# Antibody Fv variants against a threonine-tRNA ligase TGS domain

Target, the TGS domain of threonine-tRNA ligase from Acidobacterium capsulatum: KQIQVTLPDGTVKTFPAGTTPFQVAESISPRLAQAAVVARIQTTQPAAATVTAGSEADSKTASEAAMYSAADPGAPRLVDLSTPLEEDVQLALLT

Starting Fv, numbered sequentially along each chain: VH: EVTLKESGPALVKPTQTLTLTCTFSGFSIDAFLTEVGWIRQPPGKALEWLANIDWEDTKYYNPSLKNRLTISKDTSKNQVVLTMTNMDPVDTATYYCARMKEYKYFVWGQGTMVTVSS VL: DIQMTQSPSSLSASVGDRVTITCLASEDINKELAWYQQKPGKAPKLLIYAADRLESGVPSRFSGSGSGTDYTLTISSLQPEDFATYYCQQSYRMHDTFGGGTKVEIK

A model of the two together, with the target as the first chain:
């Protein structure tokens, strides 16, 4: 399975699922990999936090679920450089 | 299309301060892994790196010249400026600005010749 | 800082010759090395990055090799347009440093 990693400049690079932010940095340059300390990730499709059939949030409170779905799946989060990436993400390597 | 062009005086007297401006287009200096650097070359001699400024506004200077160099950027004007104080005839050279992306100098300006003499 | 020692400083060669230029780094630079070609009156042009990767549009007669401290640029069959000065540059550690250059001249 391949994933698409979008960098802050909009460049999209393709990697096997399970690739770490450290490995992404290293593919760009060992200098970047040495300088990076943490990664910020965000799912590439915030709105595509697909409301799948059977979501408990949708069945309980549709408007709250809509707000929750729009806010939470797309929120950026900080991860260790060793964290495997399993789906398409926007990635920032923080130095 | 990425372009860079150096501008500044062609003639400077000893002890004066040189100010060089690099005006560029086709990229943003604030884009990830983008740097603009200054490299000089005395006539018939090797390339010598002077200074870089990166996308995070971190400034890097050649240690042998660092007391004489200042680099800055103006993202809104697409410009990078280098000043070099206390010019001497040995500083006579062609001065290049160049775009570094992912730690390699992809595109260079045409260079500007600066002569330092009385 | 990392010192880059480039050799030879100049060489004379004929069209069709195999030409080899070396750069020695004062410490391990983990293949973070670029090669540039410069013709008289012109700005340098990137040929090879990451020690052995050809930049787009560069003829395949150019190749790079090496690891650790020892790096080599090879031109497999010298062409008339290859008479120029060649520089190596390490990008492993700030502050960037260039080799002293190798001038390739027609014999």
């Amino acid at each position: 399975k391949q994933i698409q990693v979008t960098l802050p400049d909009g460049t999209v690079k393709t990697f096997p699922a399970g690739t770490t932010p450290f490995q992404v940095a290293e593919s760009i340059s060992p200098r970047l990999a040495q300088a990076a300390v943490v990664a910020r990730i965000q799912t590439t499709q915030p709105a595509a936090a697909t409301v799948t059939a059977g979501s408990e949030a949708d069945s309980k409170t549709a408007s709250e679920a809509a707000m929750y779905s729009a806010a939470d799946p797309g929120a950026p989060r900080l991860v260790d450089l060793s964290t495997p990436l399993e789906e398409d993400v926007q990635l920032a390597l923080l130095t | 299309e990425v372009t860079l062009k150096e501008s500044g005086p062609a003639l400077v007297k000893p002890t004066q301060t040189l100010t060089l401006t690099c005006t560029f287009s086709g990229f943003s200096i604030d884009a990830f892994l983008t740097e603009v650097g200054w490299i000089r070359q005395p006539p018939g001699k090797a390339l010598e790196w002077l200074a870089n400024i990166d996308w995070e506004d971190t400034k890097y200077y050649n240690p042998s010249l660092k007391n004489r160099l200042t680099i800055s950027k103006d993202t809104s004007k697409n410009q990078v400026v280098l000043t070099m104080t206390n010019m001497d005839p040995v500083d006579t050279a062609t001065y290049y600005c160049a775009r570094m992306k992912e730690y390699k100098y992809f595109v260079w300006g045409q260079g500007t010749m600066v002569t330092v003499s009385s | 800082d990392i010192q880059m020692t480039q050799s030879p400083s100049s060489l004379s060669a004929s069209v069709g010759d195999r030409v080899t230029i070396t750069c020695l780094a004062s410490e391990d630079i983990n293949k973070e090395l670029a090669w540039y070609q410069q013709k008289p009156g012109k700005a340098p042009k990137l040929l090879i990055y990451a020690a052995d990767r050809l930049e787009s549009g560069v003829p395949s007669r150019f190749s790079g090799s090496g690891s650790g401290t020892d790096y080599t640029l090879t031109i497999s069959s010298l062409q008339p347009e290859d008479f120029a000065t060649y520089y190596c540059q390490q990008s492993y550690r700030m502050h960037d440093t260039f080799g002293g250059g190798t001038k390739v001249e027609i014999k």

Every structure and outcome below was computed, and none was measured.

## 1. VH Glu102Lys, VL Asn30Arg and VL Met94Leu

The starting Fv could not be placed reliably on the target, so the original residues had no assignable contacts. The predicted effect of these mutations was much stronger binding, and the mutant became the incumbent.

VL Arg30 formed a salt bridge with target Glu26 and lay against target Pro30, while VL Leu94 met target Arg31 and Ala35. VH Lys102 made no consistent contact. Charge pairing and nonpolar packing plausibly anchored the Fv on this helical surface, though no mutation was tested alone.

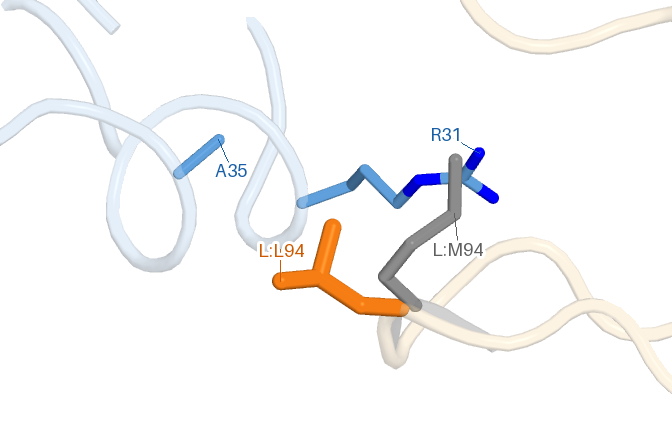
VL Met94Leu by target Arg31 and Ala35, with the old binder superposed on the new pose (old side chain gray, new orange, target blue). Each close-up shows one of several predicted models, with close polar atoms joined by dashes; the description keeps to bonds found in a majority of the models.

## 2. VH Met100Leu and VL Arg53Lys

VH Met100 rested against target Arg31, while VL Arg53 had no regular target partner. Put simply, the mutant was predicted to stick about as before, and the incumbent stayed.

Neither new residue touched the target consistently. VL Tyr92 and Arg93 lost hydrogen bonds to target Gln34, but VL Leu94 gained packing and a backbone hydrogen bond there, and VH Lys102 reached target Ile28. These shifts may have cancelled out.

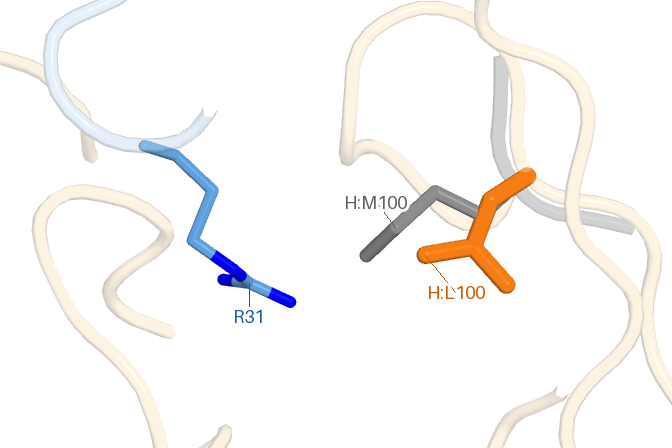
VH Met100Leu beside target Arg31.

## 3. VH Met100Leu and VH Tyr105Phe

Of these CDR-H3 residues, only Met100 consistently touched the target, at Arg31. Binding was computed to be far weaker than the incumbent's, and the mutant was dropped.

No reliable pose emerged. Since mutant 2 tolerated VH Leu100, suspicion fell on the lost VH Tyr105 hydroxyl, but the contacts offered no explanation.

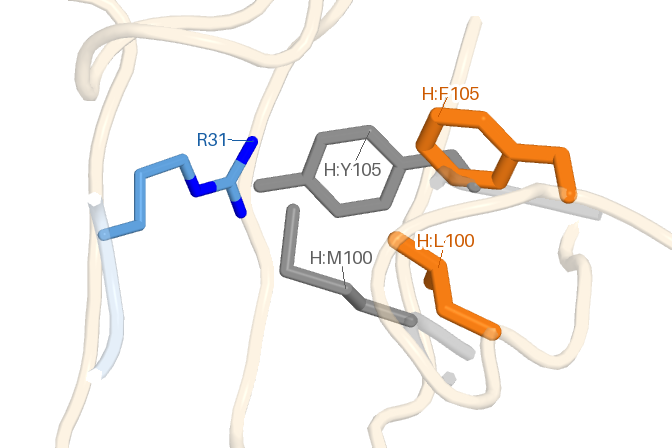
VH Met100Leu and Tyr105Phe with target Arg31.

## 4. VL Arg30Phe and VL Tyr92His

Both original residues leaned on target Pro30. VL Arg30 also paired with target Glu26, and VL Tyr92 made a backbone hydrogen bond with target Gln34. The mutant was predicted to associate far less readily than the incumbent and was set aside.

Its placement was uncertain. Phenylalanine cannot form a salt bridge, and histidine offers proline a smaller ring, so either mutation could have hurt.

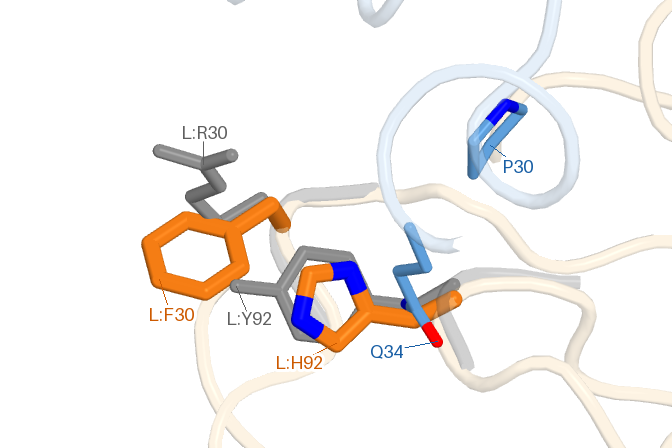
VL Tyr92His and Arg30Phe near target Pro30 and Gln34, with the old binder superposed on the new pose.

## 5. VL Ser91Asn and VL Arg93Thr

VL Ser91 grazed target Arg31, and VL Arg93 lay along target Gln34 and hydrogen-bonded to it. The pair was predicted to be affinity-enhancing, and both mutations were carried forward.

VL Asn91 remained peripheral, but VL Thr93 made a backbone hydrogen bond with target Arg31, and VL Leu94 gained packing against target Gln34. The shorter threonine may have let CDR-L3 sit better, although its share was not isolated.

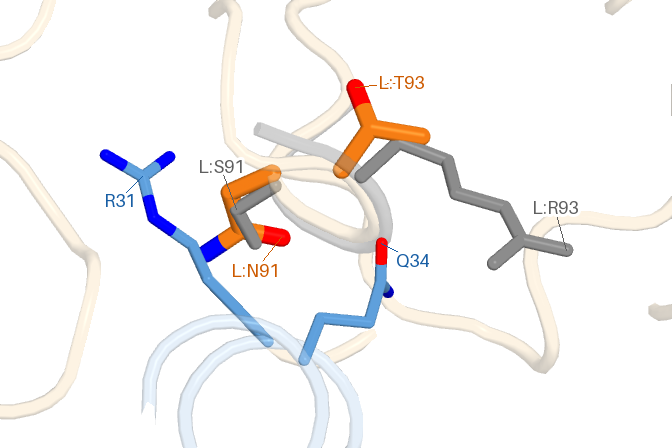
VL Arg93Thr and Ser91Asn beside target Arg31 and Gln34.

## 6. VH Met100Leu

VH Met100 still lay against target Arg31. Once leucine was in place, the Fv was expected to bind about as before, so the incumbent kept methionine.

The shorter, branched leucine only brushed that arginine, suggesting that this packing contributed little.

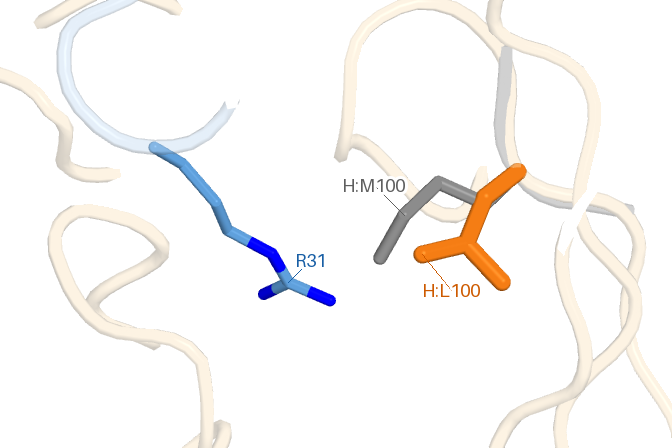
VH Met100Leu next to target Arg31.

## 7. VH Phe106Thr

VH Phe106, in CDR-H3, had no lasting contact with the target. The predicted effect of threonine was much stronger binding, making this mutant the incumbent.

VH Thr106 had no lasting contact either, and the salt bridge between VH Glu35 and target Arg31 disappeared. The contacts did not explain the gain; a smaller, polar residue may have changed how the loop settled.

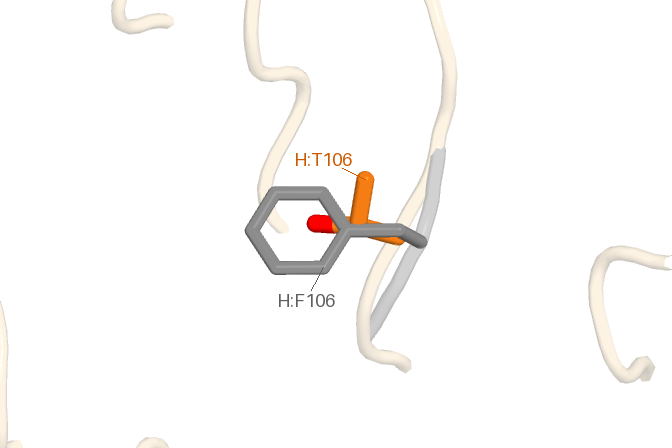
VH Phe106Thr, with no target residue near enough to draw.

## 8. VH Tyr103Gly and VL Thr93Ser

VH Tyr103 covered target Ser29, Arg31 and Leu32, and VL Thr93 had its backbone hydrogen bond with target Arg31. Put simply, the modelled mutant stuck less tightly, and it was not kept.

VL Ser93 preserved that bond, but VH Gly103 only skimmed target Arg31. VL Arg30 left target Pro30, and VL Tyr92 lost its bond to target Gln34. New VH contacts, including the restored Glu35 salt bridge, did not compensate. Losing the aromatic ring seemed the likelier cause, though it was not tested separately.

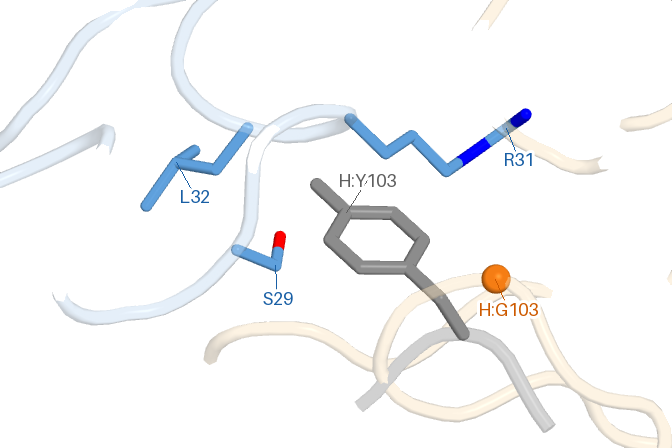
VH Tyr103Gly beside target Ser29, Arg31 and Leu32.

## 9. VL Asn91Glu

VL Asn91 sat at the fringe of target Arg31. The glutamate mutant's computed binding was on par with that of the incumbent, which was retained.

VL Glu91 also hardly reached the arginine. A complementary charge apparently added little without forming a salt bridge.

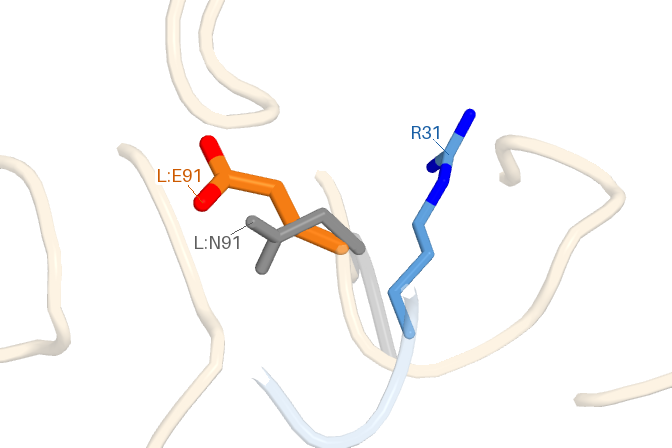
VL Asn91Glu near target Arg31.

## 10. VH Trp55Tyr, VH Lys102Asn and VL Asn91Thr

VH Trp55 pressed against target Leu32 and Thr95, whereas VH Lys102 had no stable target partner and VL Asn91 grazed target Arg31. This mutant was predicted to associate far less readily, leaving the incumbent in place.

No dependable complex was obtained. Shrinking the tryptophan, the only substantial contact among the three, was a plausible but unproven cause.

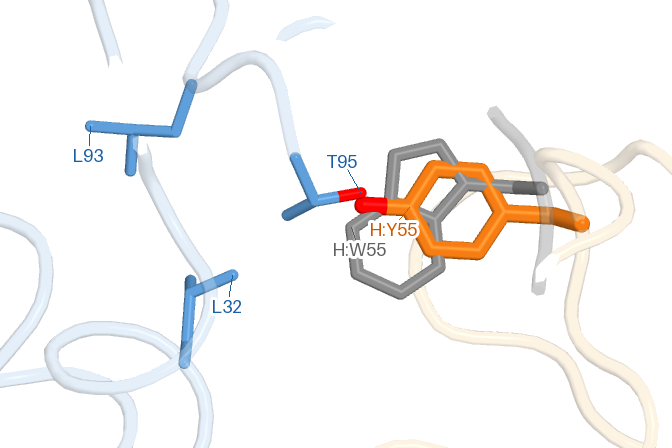
VH Trp55Tyr among target Leu32, Leu93 and Thr95.

## 11. VH Asp54Ser, VL Glu32Ile and VL Leu94Met

VH Asp54 hydrogen-bonded to target Thr95, VL Glu32 touched target Pro30, and VL Leu94 rested on target Gln34 and Ala35. The prediction marked the set as strongly affinity-reducing, and it was discarded.

The pose was unresolved. Three separate contact sites had changed together, so the loss could not be assigned to one.

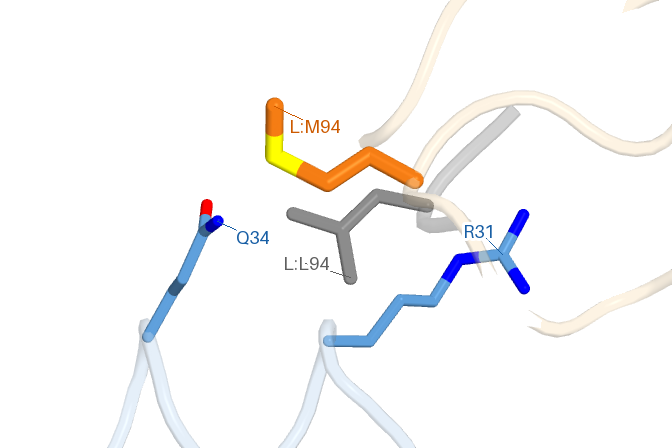
VL Leu94Met near target Arg31 and Gln34, with the old binder superposed on the new pose.

## 12. VH Asp54His, VH Lys102Leu and VL Tyr92Arg

VH Asp54 engaged target Thr95, VL Tyr92 engaged target Pro30 and Gln34, and VH Lys102 lacked a persistent contact. With these mutations installed, the Fv was expected to bind far more loosely, and the incumbent stood.

No trustworthy pose remained. Each mutant that replaced VH Asp54 or VL Tyr92 had fared badly, suggesting that both mattered, although other mutations always accompanied them.

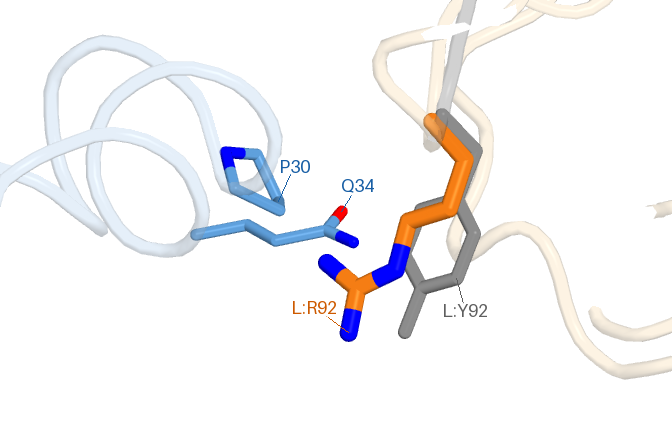
VL Tyr92Arg beside target Pro30 and Gln34.

## 13. VL Glu32Asn and VL Thr93Tyr

VL Glu32 lay against target Pro30, and VL Thr93 shared a backbone hydrogen bond with target Arg31. The computed effect of the pair was weaker binding, so neither mutation was kept.

Both contacts survived, and VL Tyr93 also touched target Gln34. Other gains included the VH Glu35 salt bridge. However, VH Phe32 lost target Leu7 and Ile28, and VL Arg30 lost target Pro30. The Fv may have shifted at the expense of more valuable nonpolar packing.

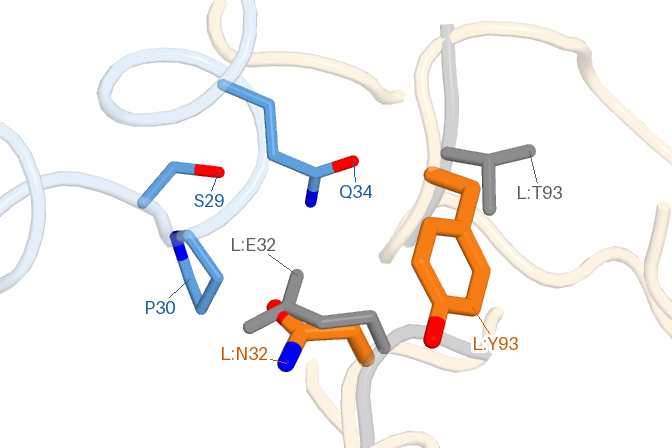
VL Thr93Tyr and Glu32Asn with target Ser29, Pro30 and Gln34.

## 14. VL Asp96Pro

VL Asp96 formed a salt bridge with target Arg31. Put simply, proline was predicted to make the Fv stick less tightly, and aspartate stayed.

VL Pro96 touched the arginine but could not pair with its charge, a role VH Glu35 resumed. VL Thr93 lost its backbone bond, and VH Phe32 and Leu33 lost target Ile28 and Leu32, respectively. The missing charge, proline's rigid backbone or both probably unsettled the fit.

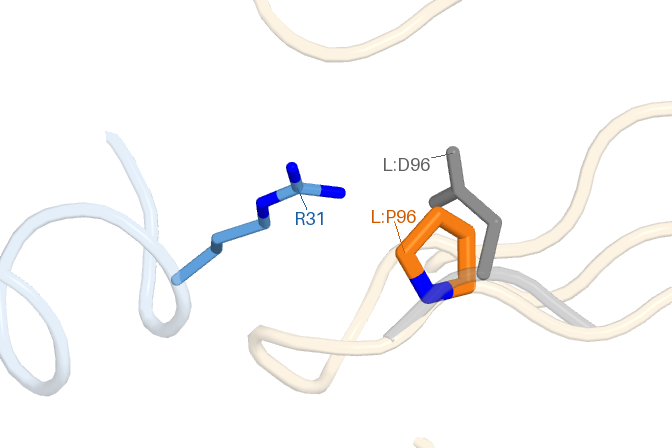
VL Asp96Pro beside target Arg31.

## The best design and what the predictions favored

Mutant 7 was the best overall, with predicted binding far above the start. It carried VH Glu102Lys and Phe106Thr, plus VL Asn30Arg, Ser91Asn, Arg93Thr and Met94Leu.

Final Fv: VH: EVTLKESGPALVKPTQTLTLTCTFSGFSIDAFLTEVGWIRQPPGKALEWLANIDWEDTKYYNPSLKNRLTISKDTSKNQVVLTMTNMDPVDTATYYCARMKKYKYTVWGQGTMVTVSS VL: DIQMTQSPSSLSASVGDRVTITCLASEDIRKELAWYQQKPGKAPKLLIYAADRLESGVPSRFSGSGSGTDYTLTISSLQPEDFATYYCQQNYTLHDTFGGGTKVEIK

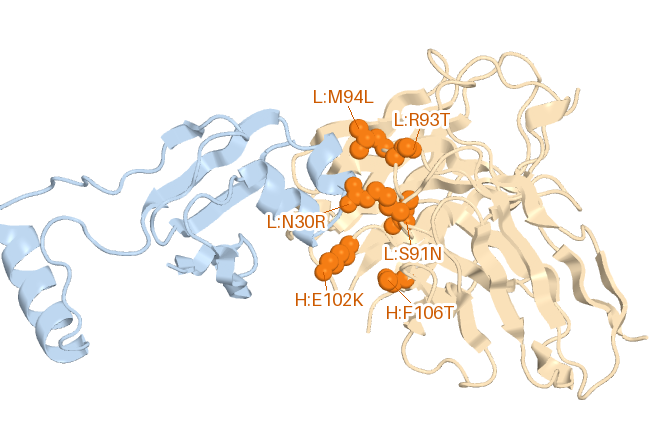
The final complex, with the target pale blue, the binder pale orange and side chains differing from the start as orange spheres.

The predictions favored aromatic and nonpolar side chains around target Leu32, supplied by VH Phe32, Leu33, Trp55 and Tyr103, with polar VH Asp54 and Thr58 hydrogen-bonding to target Thr95. On VL they favored positive Arg30 opposite target Glu26 and negative Asp96 opposite target Arg31. VL Glu32 and Tyr92 against target Pro30, compact VL Thr93, and VL Leu94 over target Gln34 and Ala35 completed the interface.

Away from the contacts, threonine was strongly preferred to phenylalanine at VH 106, while VH 100 tolerated leucine and VL 91 glutamate. The predictions argued against proline at VL 96 and, less certainly because mutations were combined, against shrinking the contacting aromatics, replacing VL Arg30 or VH Asp54, or trading nonpolar packing for extra contacts elsewhere.